Stepwise replacements in a nanobody against S-adenosylmethionine decarboxylase

The target is S-adenosylmethionine decarboxylase from Cyanophyceae.

Target sequence: MNIYQCNLSKVRSRDRIVTFLNRLCSEILDMKMYGEPLLERFGQNRPINTGYTIVQLVETSSIVAHFSELNNSVYLEIFSCKPYDPNIVSDFCCNYFEAETVEQYFLERK

Starting nanobody, numbered sequentially like the target: QVQLVESGGGLVQAGDSLRLSCAASGRPLGNDLLGWFRQALGKEREFVAVIRWKVGITYYTDSVKGRFTISRDNAKNTVYLQMNSLKPEDTAVYYCARAGPEGLVFNFTPENVDYWGQGTQVTVSS

This is the structural model for those sequences.
């Protein structure tokens, strides 16, 4: 999932990204987080690439997201063995980051 | 102030299609939820479909998935419900509903709705 024209104050904020992850896991996915998220801000030497990256293990699954500060965009992947509704996830993400547009990609693996 | 005006209801036969319209007026739609509920005789209002106005994300009740499509026309401030393969069980008064931006599509309930339309009757005969 890609969301665009987000609220930059949320996209560049460590605390607001952590809040987003907690709400996504508990309220939206109902997936238990395993351990602390890997959360780092990269790309300071190339402004186009500046932003946070997060990797969170959840029980039998993973959440990976990239936050572009220059583009006001979020690139989110959920790799899950547990079923989830991609429309619910996309609505939450767009609402949280106040996005204007969304591109949704959902692949069911059997 | 805020008004929701439904149209497009009627009497049809099973297997037919029908398109409902809901024109919204008053304050701008923004990031509001717009959608449809229905109430069959002797039953409570039930959720049918919802769209997040700003981004166009949709959500449906299970019984209409694959048959009904909610869509929007930004220029007309209008939401549509295209109802295909209609069944007698779809017979109800259909209500347009509007809720503020704080709600989520999966939790669009009568208790969370801020504004209702007056309803339009859809009757599907066998």
């Amino acid at each position: 999932m890609n969301i665009y024209q987000c609220n930059l104050s949320k996209v560049r904020s460590r605390d607001r990204i952590v809040t987003f992850l907690n709400r996504l896991c508990s309220e939206i996915l109902d997936m238990k987080m395993y351990g602390e998220p890997l959360l780092e801000r990269f790309g300071q030497n190339r402004p186009i690439n500046t932003g946070y990256t997060i990797v969170q293990l959840v029980e039998t699954s993973s959440i990976v997201a990239h936050f572009s500060e220059l583009n006001n965009s979020v690139y989110l992947e959920i790799f899950s063995c547990k079923p989830y509704d991609p429309n619910i996830v996309s609505d939450f993400c767009c609402n949280y980051f106040e996005a204007e547009t969304v591109e949704q990609y959902f692949l069911e693996r059997k | 102030q805020v008004q929701l005006v439904e149209s497009g209801g009627g009497l049809v036969q099973a297997g037919d299609s029908l398109r409902l319209s809901c024109a919204a007026s008053g304050r701008p739609l923004g990031n509001d939820l717009l959608g449809w509920f229905r109430q069959a005789l002797g039953k409570e209002r039930e959720f049918v479909a919802v769209i997040r106005w700003k981004v166009g994300i949709t959500y449906y009740t299970d019984s209409v998935k694959g048959r009904f499509t909610i869509s929007r026309d930004n220029a007309k401030n209008t939401v549509y419900l295209q109802m295909n393969s209609l069944k007698p069980e779809d017979t109800a008064v259909y209500y347009c509903a509007r809720a503020g931006p704080e709600g989520l599509v999966f939790n669009f309930t009568p208790e969370n709705v801020d504004y209702w339309g007056q309803g339009t009757q859809v009757t599907v005969s066998s």

All structures and binding effects here are computed predictions, not laboratory measurements.

Step 1 is R52W/Y59N, both in the binder's CDR2. Arg52 forms a salt bridge with target Asp91, and Tyr59 packs against target Ile88. Computed binding outlook: likely strongly negative. The variant cannot be placed on the target with confidence. Losing a charge pair and a hydrophobic contact could each matter, and this step cannot separate them. The starting design remains the incumbent.

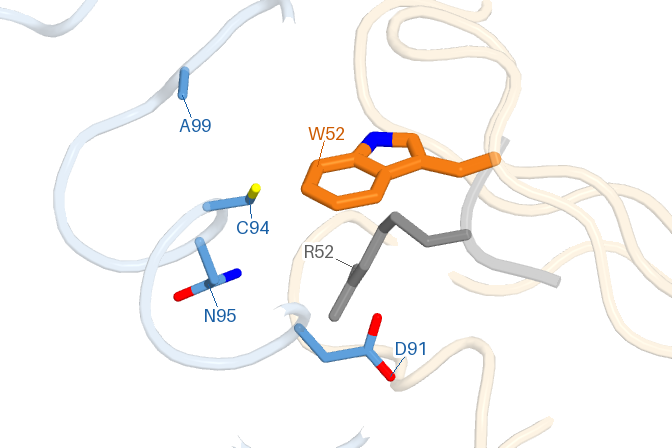
R52W near target Asp91, Cys94, Asn95 and Ala99, with the old side chain gray, the new one orange and target residues blue. Throughout, dashed lines are the polar contacts of just the one model drawn; some don't hold up in repeat predictions, and the text doesn't count them.

Step 2 looks at R52N alone, changing the binder's salt-bridge partner for target Asp91. Predicted call: reduces binding. Asn52 hydrogen-bonds to Asp91 instead. Binder Lys54 and Leu104 gain contacts, while binder Asn31 loses its hydrogen bond to target Asn95. A neutral amide is probably a poor substitute for a positive charge beside this carboxylate. Arg52 stays.

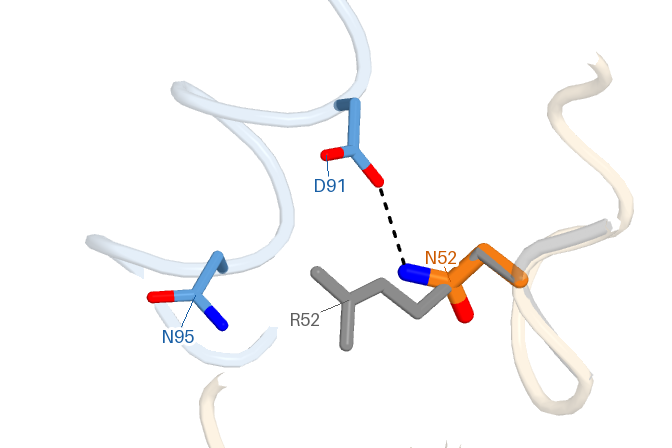
R52N with target Asp91 and Asn95.

Step 3 is V55L/V105I. In CDR2, Val55 rests on target Cys94; in CDR3, Val105 lies against target Asp91 and hydrogen-bonds to it through the backbone. After these replacements, the binder is predicted to bind tighter. Leu55 reaches target Glu100 as well as Cys94, and Ile105 packs on target Asn87, Ile88 and Asp91, though binder Ile57 loses target Val102. Slightly larger aliphatic side chains may fill the interface better, but neither can be credited separately here. This variant becomes the incumbent.

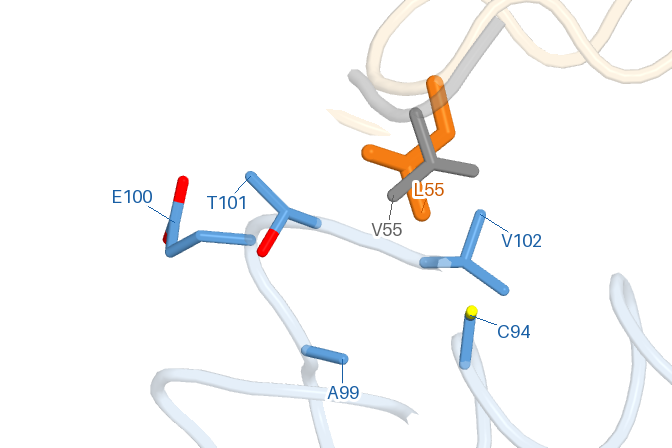
V55L with target Cys94, Ala99, Glu100, Thr101 and Val102.

Step 4 is P101F in CDR3, where the backbone of Pro101 hydrogen-bonds to target Asn95. Computed binding outlook: likely negative. Phe101 only grazes Asn95, and the backbone bond passes to binder Glu102. Binder Leu55 gains target Thr101, but the Asn31 bond and the contact of Ile105 with target Asn87 disappear. The ring seems to shift the loop without finding a surface to cover. Pro101 stays.

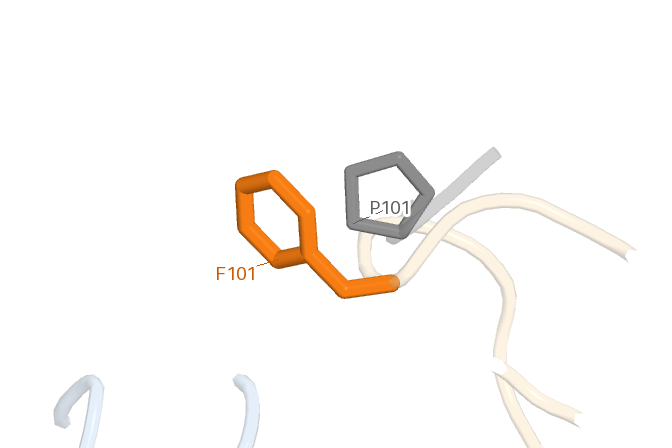
P101F, with no target residue close enough to draw.

Step 5 looks at L104I in CDR3. Leu104 makes light contact with target Ile28, Asp91 and Phe92. Predicted call: reduces binding. Ile104 has no lasting contact with the target, and neighboring Ile105 loses target Asn87. Branching nearer the backbone probably keeps the side chain from reaching this largely hydrophobic patch. Leu104 stays.

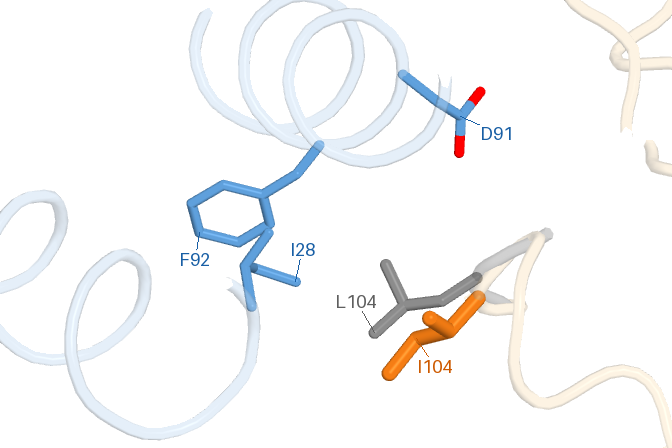
L104I with target Ile28, Asp91 and Phe92.

Step 6 is T58I/I105T. Thr58 in CDR2 makes a backbone hydrogen bond to target Asn87, and Ile105 packs on target Asn87, Ile88 and Asp91. After this pair, the binder is expected to bind far more loosely. No reliable pose emerges. A small polar threonine may suit the surface by Ile88 poorly, but either replacement could be responsible. Neither is kept.

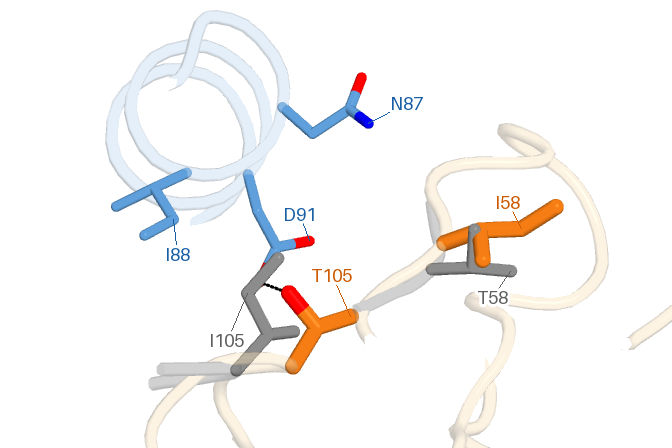
I105T and T58I with target Asn87, Ile88 and Asp91.

Step 7 is K54R in CDR2. Lys54 packs against target Glu100, forms a salt bridge with it and hydrogen-bonds to the backbone of target Ala99. Computed binding outlook: likely neutral. Arg54 just brushes Glu100 and the Asn31 bond is lost, while binder Leu55 and Leu104 pick up target Thr101 and Asn95, respectively. The gains may offset the losses, or the lysine's contacts may contribute little. The incumbent keeps Lys54.

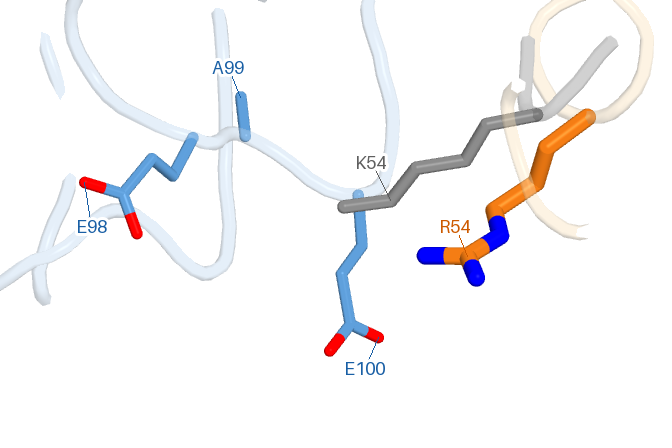
K54R with target Glu98, Ala99 and Glu100.

Step 8 looks at L55E/I105W. Leu55 lies on target Cys94 and Glu100, and Ile105 on target Asn87, Ile88 and Asp91. Predicted call: greatly reduces binding. The model finds no convincing placement. Glutamate would bring a negative charge near Glu100, and tryptophan may be too bulky against the target helix; either or both could explain the result. The incumbent stands.

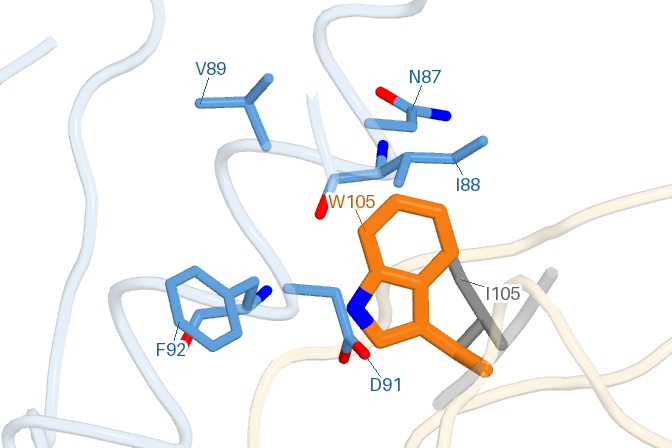
I105W laid onto the earlier design's pose, with target Asn87, Ile88, Val89, Asp91 and Phe92.

Step 9 is T58I/L104R. Thr58 has its backbone bond to target Asn87, and Leu104 lightly touches target Ile28, Asp91 and Phe92. After these replacements, the binder is predicted to bind much more loosely. Ile58 preserves the backbone bond. Arg104 forms a salt bridge with target Glu27 but comes close to target Arg23, so repulsion may outweigh the new pairing. T58I could also be costly, since it appears in step 6 too. Both are dropped.

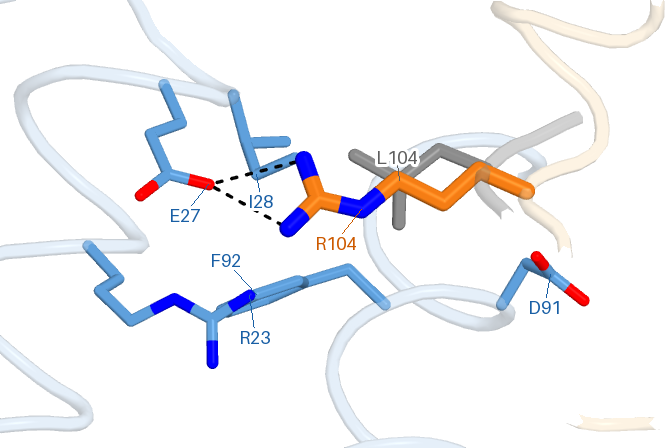
L104R with target Arg23, Glu27, Ile28, Asp91 and Phe92.

Step 10 is R52Y, at the binder's salt bridge to target Asp91. Computed binding outlook: likely strongly negative. The complex has no dependable pose. Asparagine at least kept a hydrogen bond here, whereas tyrosine removes the charge and adds a rigid ring that may not fit. Arg52 is retained.

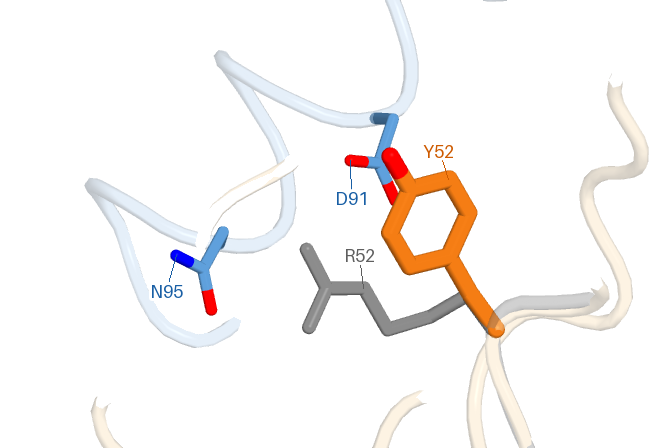
R52Y laid onto the earlier design's pose, with target Asp91 and Asn95.

Step 11 looks at P101R, where the binder's proline bonds through its backbone to target Asn95. Predicted call: does little to binding. Arg101 keeps that bond, and the contacts of Asn31, Leu55 and Leu104 shift as in step 7. Unlike the phenylalanine ring, a flexible arginine apparently leaves the backbone in position. Pro101 remains.

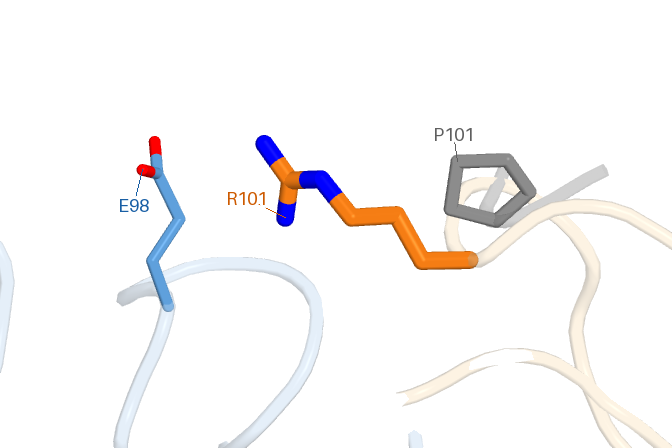
P101R with target Glu98.

Step 12 is Y59V, at the CDR2 tyrosine that packs on target Ile88. After Y59V, the binder is expected to bind tighter. Val59 contacts both Asn87 and Ile88 of the target. Binder Leu104 gains target Asn95, and binder Phe106 gains target Glu27. Lost are the Asn31 bond, the contact of Leu55 with Glu100 and that of Ile105 with Asn87. A compact hydrophobic side chain may let the binder settle better against the start of this helix. The incumbent now carries V55L/Y59V/V105I.

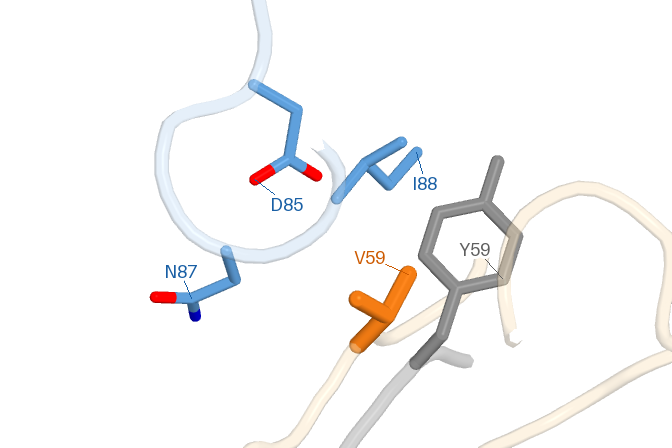
Y59V with target Asp85, Asn87 and Ile88.

Step 13 is I105K. In the current incumbent, Ile105 packs on target Asp91 and makes a backbone hydrogen bond to it. Computed binding outlook: likely strongly negative. No trustworthy pose is found. Although Asp91 is acidic, binder Arg52 already pairs with it, and a long charged side chain may be hard to bury so near target Ile88. Ile105 stays.

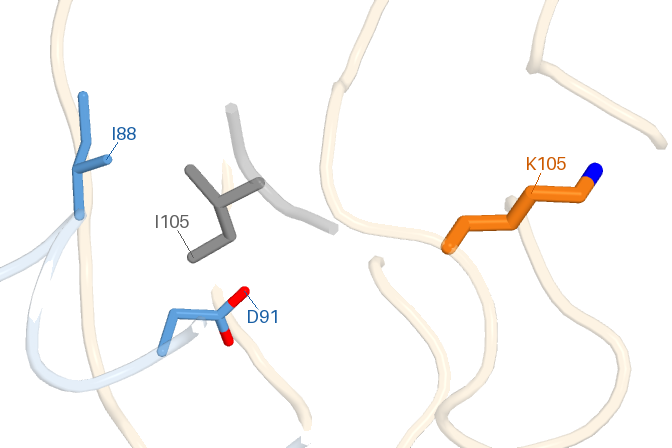
I105K laid onto the earlier design's pose, with target Ile88 and Asp91.

Step 14 looks at P101A, again at the binder's backbone bond to target Asn95. Predicted call: leaves binding about the same. Ala101 holds the bond and other contacts are unchanged. Together with the arginine and phenylalanine variants, this suggests that the side chain matters little as long as the backbone bond survives. The incumbent keeps its proline.

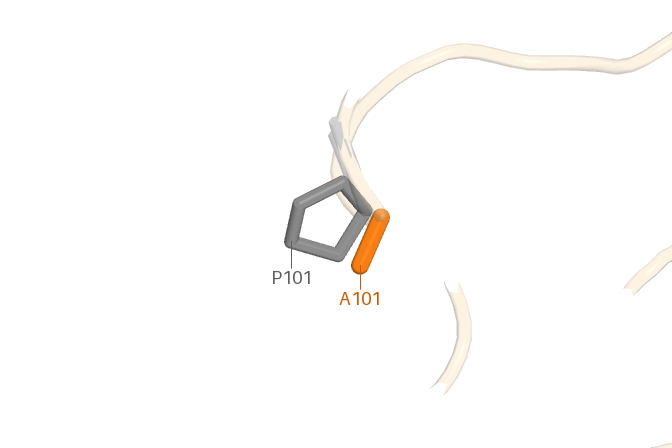
P101A, with no target residue within drawing distance.

Step 15 is V59Y/F106L. Val59 touches target Asn87 and Ile88, while Phe106 in CDR3 covers target Glu27, Ile28 and Ile88. After this pair, the binder is predicted to bind much as before. Tyr59 contacts target Asp85 and Ile88, and Leu106 retains only Ile88. Binder Glu102 gains a backbone bond to target Asn95, and Ile105 gains Ile88. These additions may compensate for the losses, but the effect of Leu106 alone is unknown. Neither replacement is adopted.

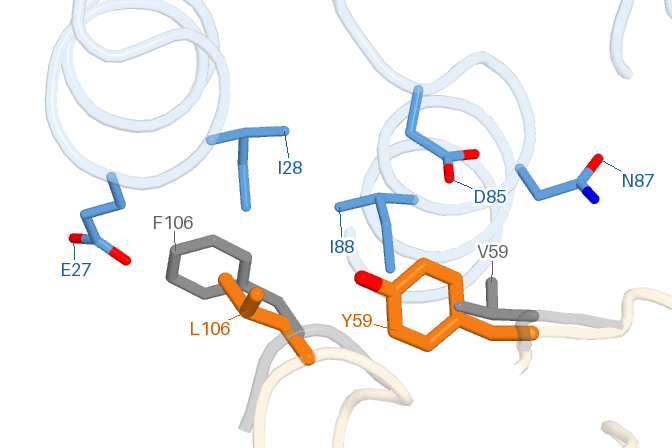
F106L and V59Y with target Glu27, Ile28, Asp85, Asn87 and Ile88.

Step 16 is L55I, at the binder residue resting on target Cys94. Computed binding outlook: likely negative. Ile55 still touches Cys94, the Asn31 bond returns and Ile105 gains target Ile88. However, binder Val59 loses Ile88, and Leu104 loses target Phe92 and Asn95. Branching next to the backbone may alter how the whole binder sits. Leu55 stays.

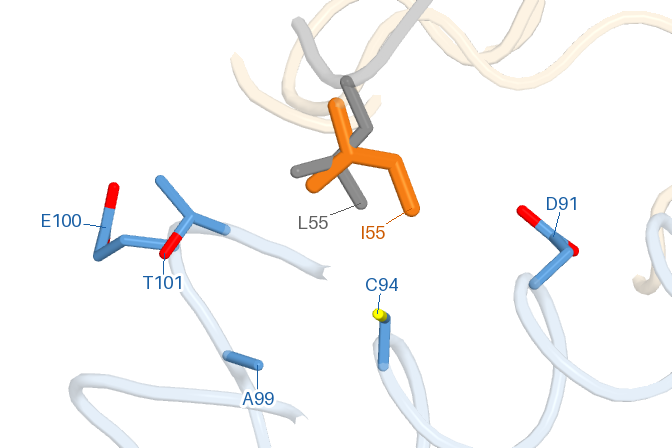
L55I with target Asp91, Cys94, Ala99, Glu100 and Thr101.

Step 17 looks at L55V, restoring the starting residue opposite target Cys94. Predicted call: reduces binding. Val55 keeps that contact, with the same gains elsewhere as in step 16. Binder Val59 again loses target Ile88, Leu104 loses Asn95, and Phe106 loses Glu27. Both beta-branched residues thus trail leucine, which suggests that its shape matters and that V55L contributed in step 3. Leu55 is retained.

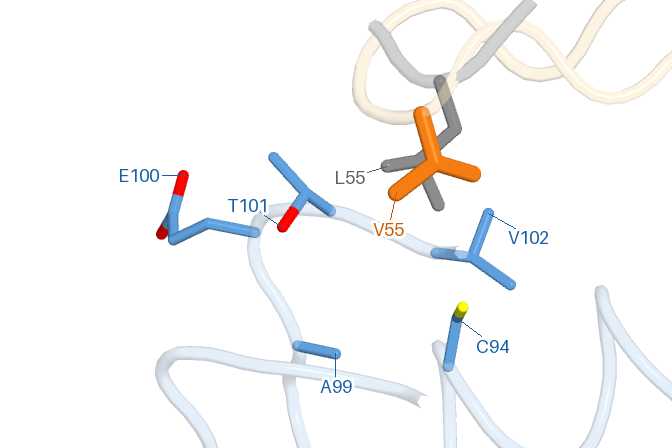
L55V with target Cys94, Ala99, Glu100, Thr101 and Val102.

Step 18 is D32P/V59Y. Asp32 in CDR1 has no persistent target contact, and Val59 packs on target Asn87 and Ile88. After these replacements, the binder is expected to bind more loosely. Pro32 also stays clear of the target, and Tyr59 touches Asp85 and Ile88. Ile105 gains Ile88, but the contacts that Leu104 and Phe106 gained in step 12 are lost. This fits a preference for valine at 59, though proline could also disturb CDR1. The incumbent is unchanged.

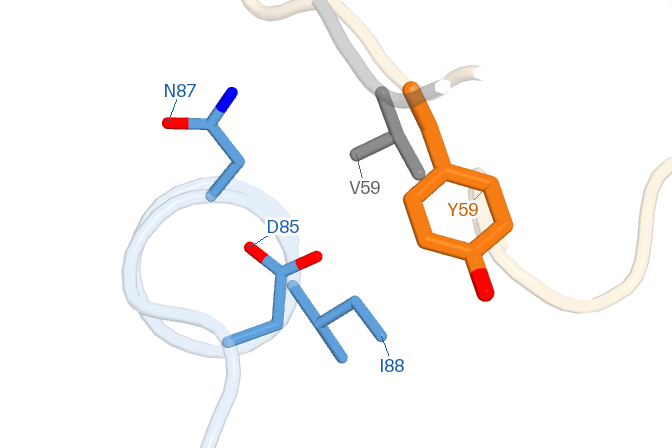
V59Y with target Asp85, Asn87 and Ile88.

The best design overall is the incumbent from step 12, V55L/Y59V/V105I. It is predicted to bind better than the start, with moderate confidence in its modelled interface.

Final sequence: QVQLVESGGGLVQAGDSLRLSCAASGRPLGNDLLGWFRQALGKEREFVAVIRWKLGITVYTDSVKGRFTISRDNAKNTVYLQMNSLKPEDTAVYYCARAGPEGLIFNFTPENVDYWGQGTQVTVSS

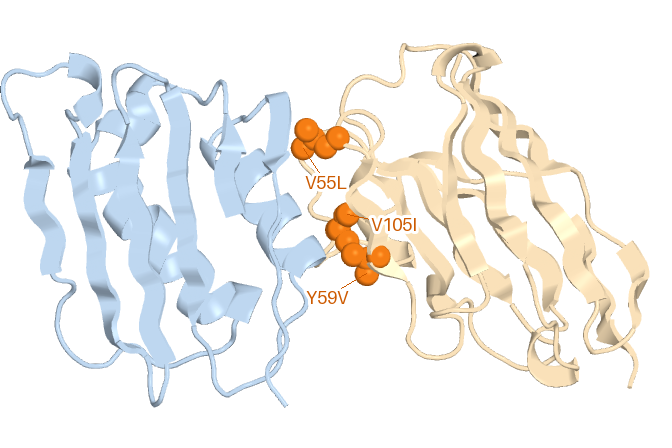
The whole final complex, with the target pale blue, the binder pale orange and side chains that differ from the start as orange spheres.

The predictions favor a binder whose CDR2 and CDR3 lie along the target helix from Asn87 to Asn95, with arginine at binder position 52 pairing with target Asp91. Around that salt bridge they favor aliphatic side chains of particular shapes: Leu55 on target Cys94, a compact Val59 on Asn87 and Ile88, Leu104 by Phe92, and Ile105 against Asp91, although the advantage of isoleucine over valine there is never isolated. Binder Ile57, never varied, adds packing on the helix, and Phe106 bridges target Ile88 to Glu27 and Ile28. Backbone hydrogen bonds from binder positions 58, 101 and 105 complete the interface. Position 54, facing target Glu100, accepts lysine or arginine, and position 101 accepts proline, alanine or arginine.

The predictions argue against giving up the charge at binder position 52, beta-branched residues at 55 or 104, phenylalanine at 101 and lysine at 105. Tryptophan or threonine at 105, glutamate at 55, isoleucine at 58, asparagine at 59, arginine at 104 and proline at 32 are also suspect, but each is seen only alongside another replacement.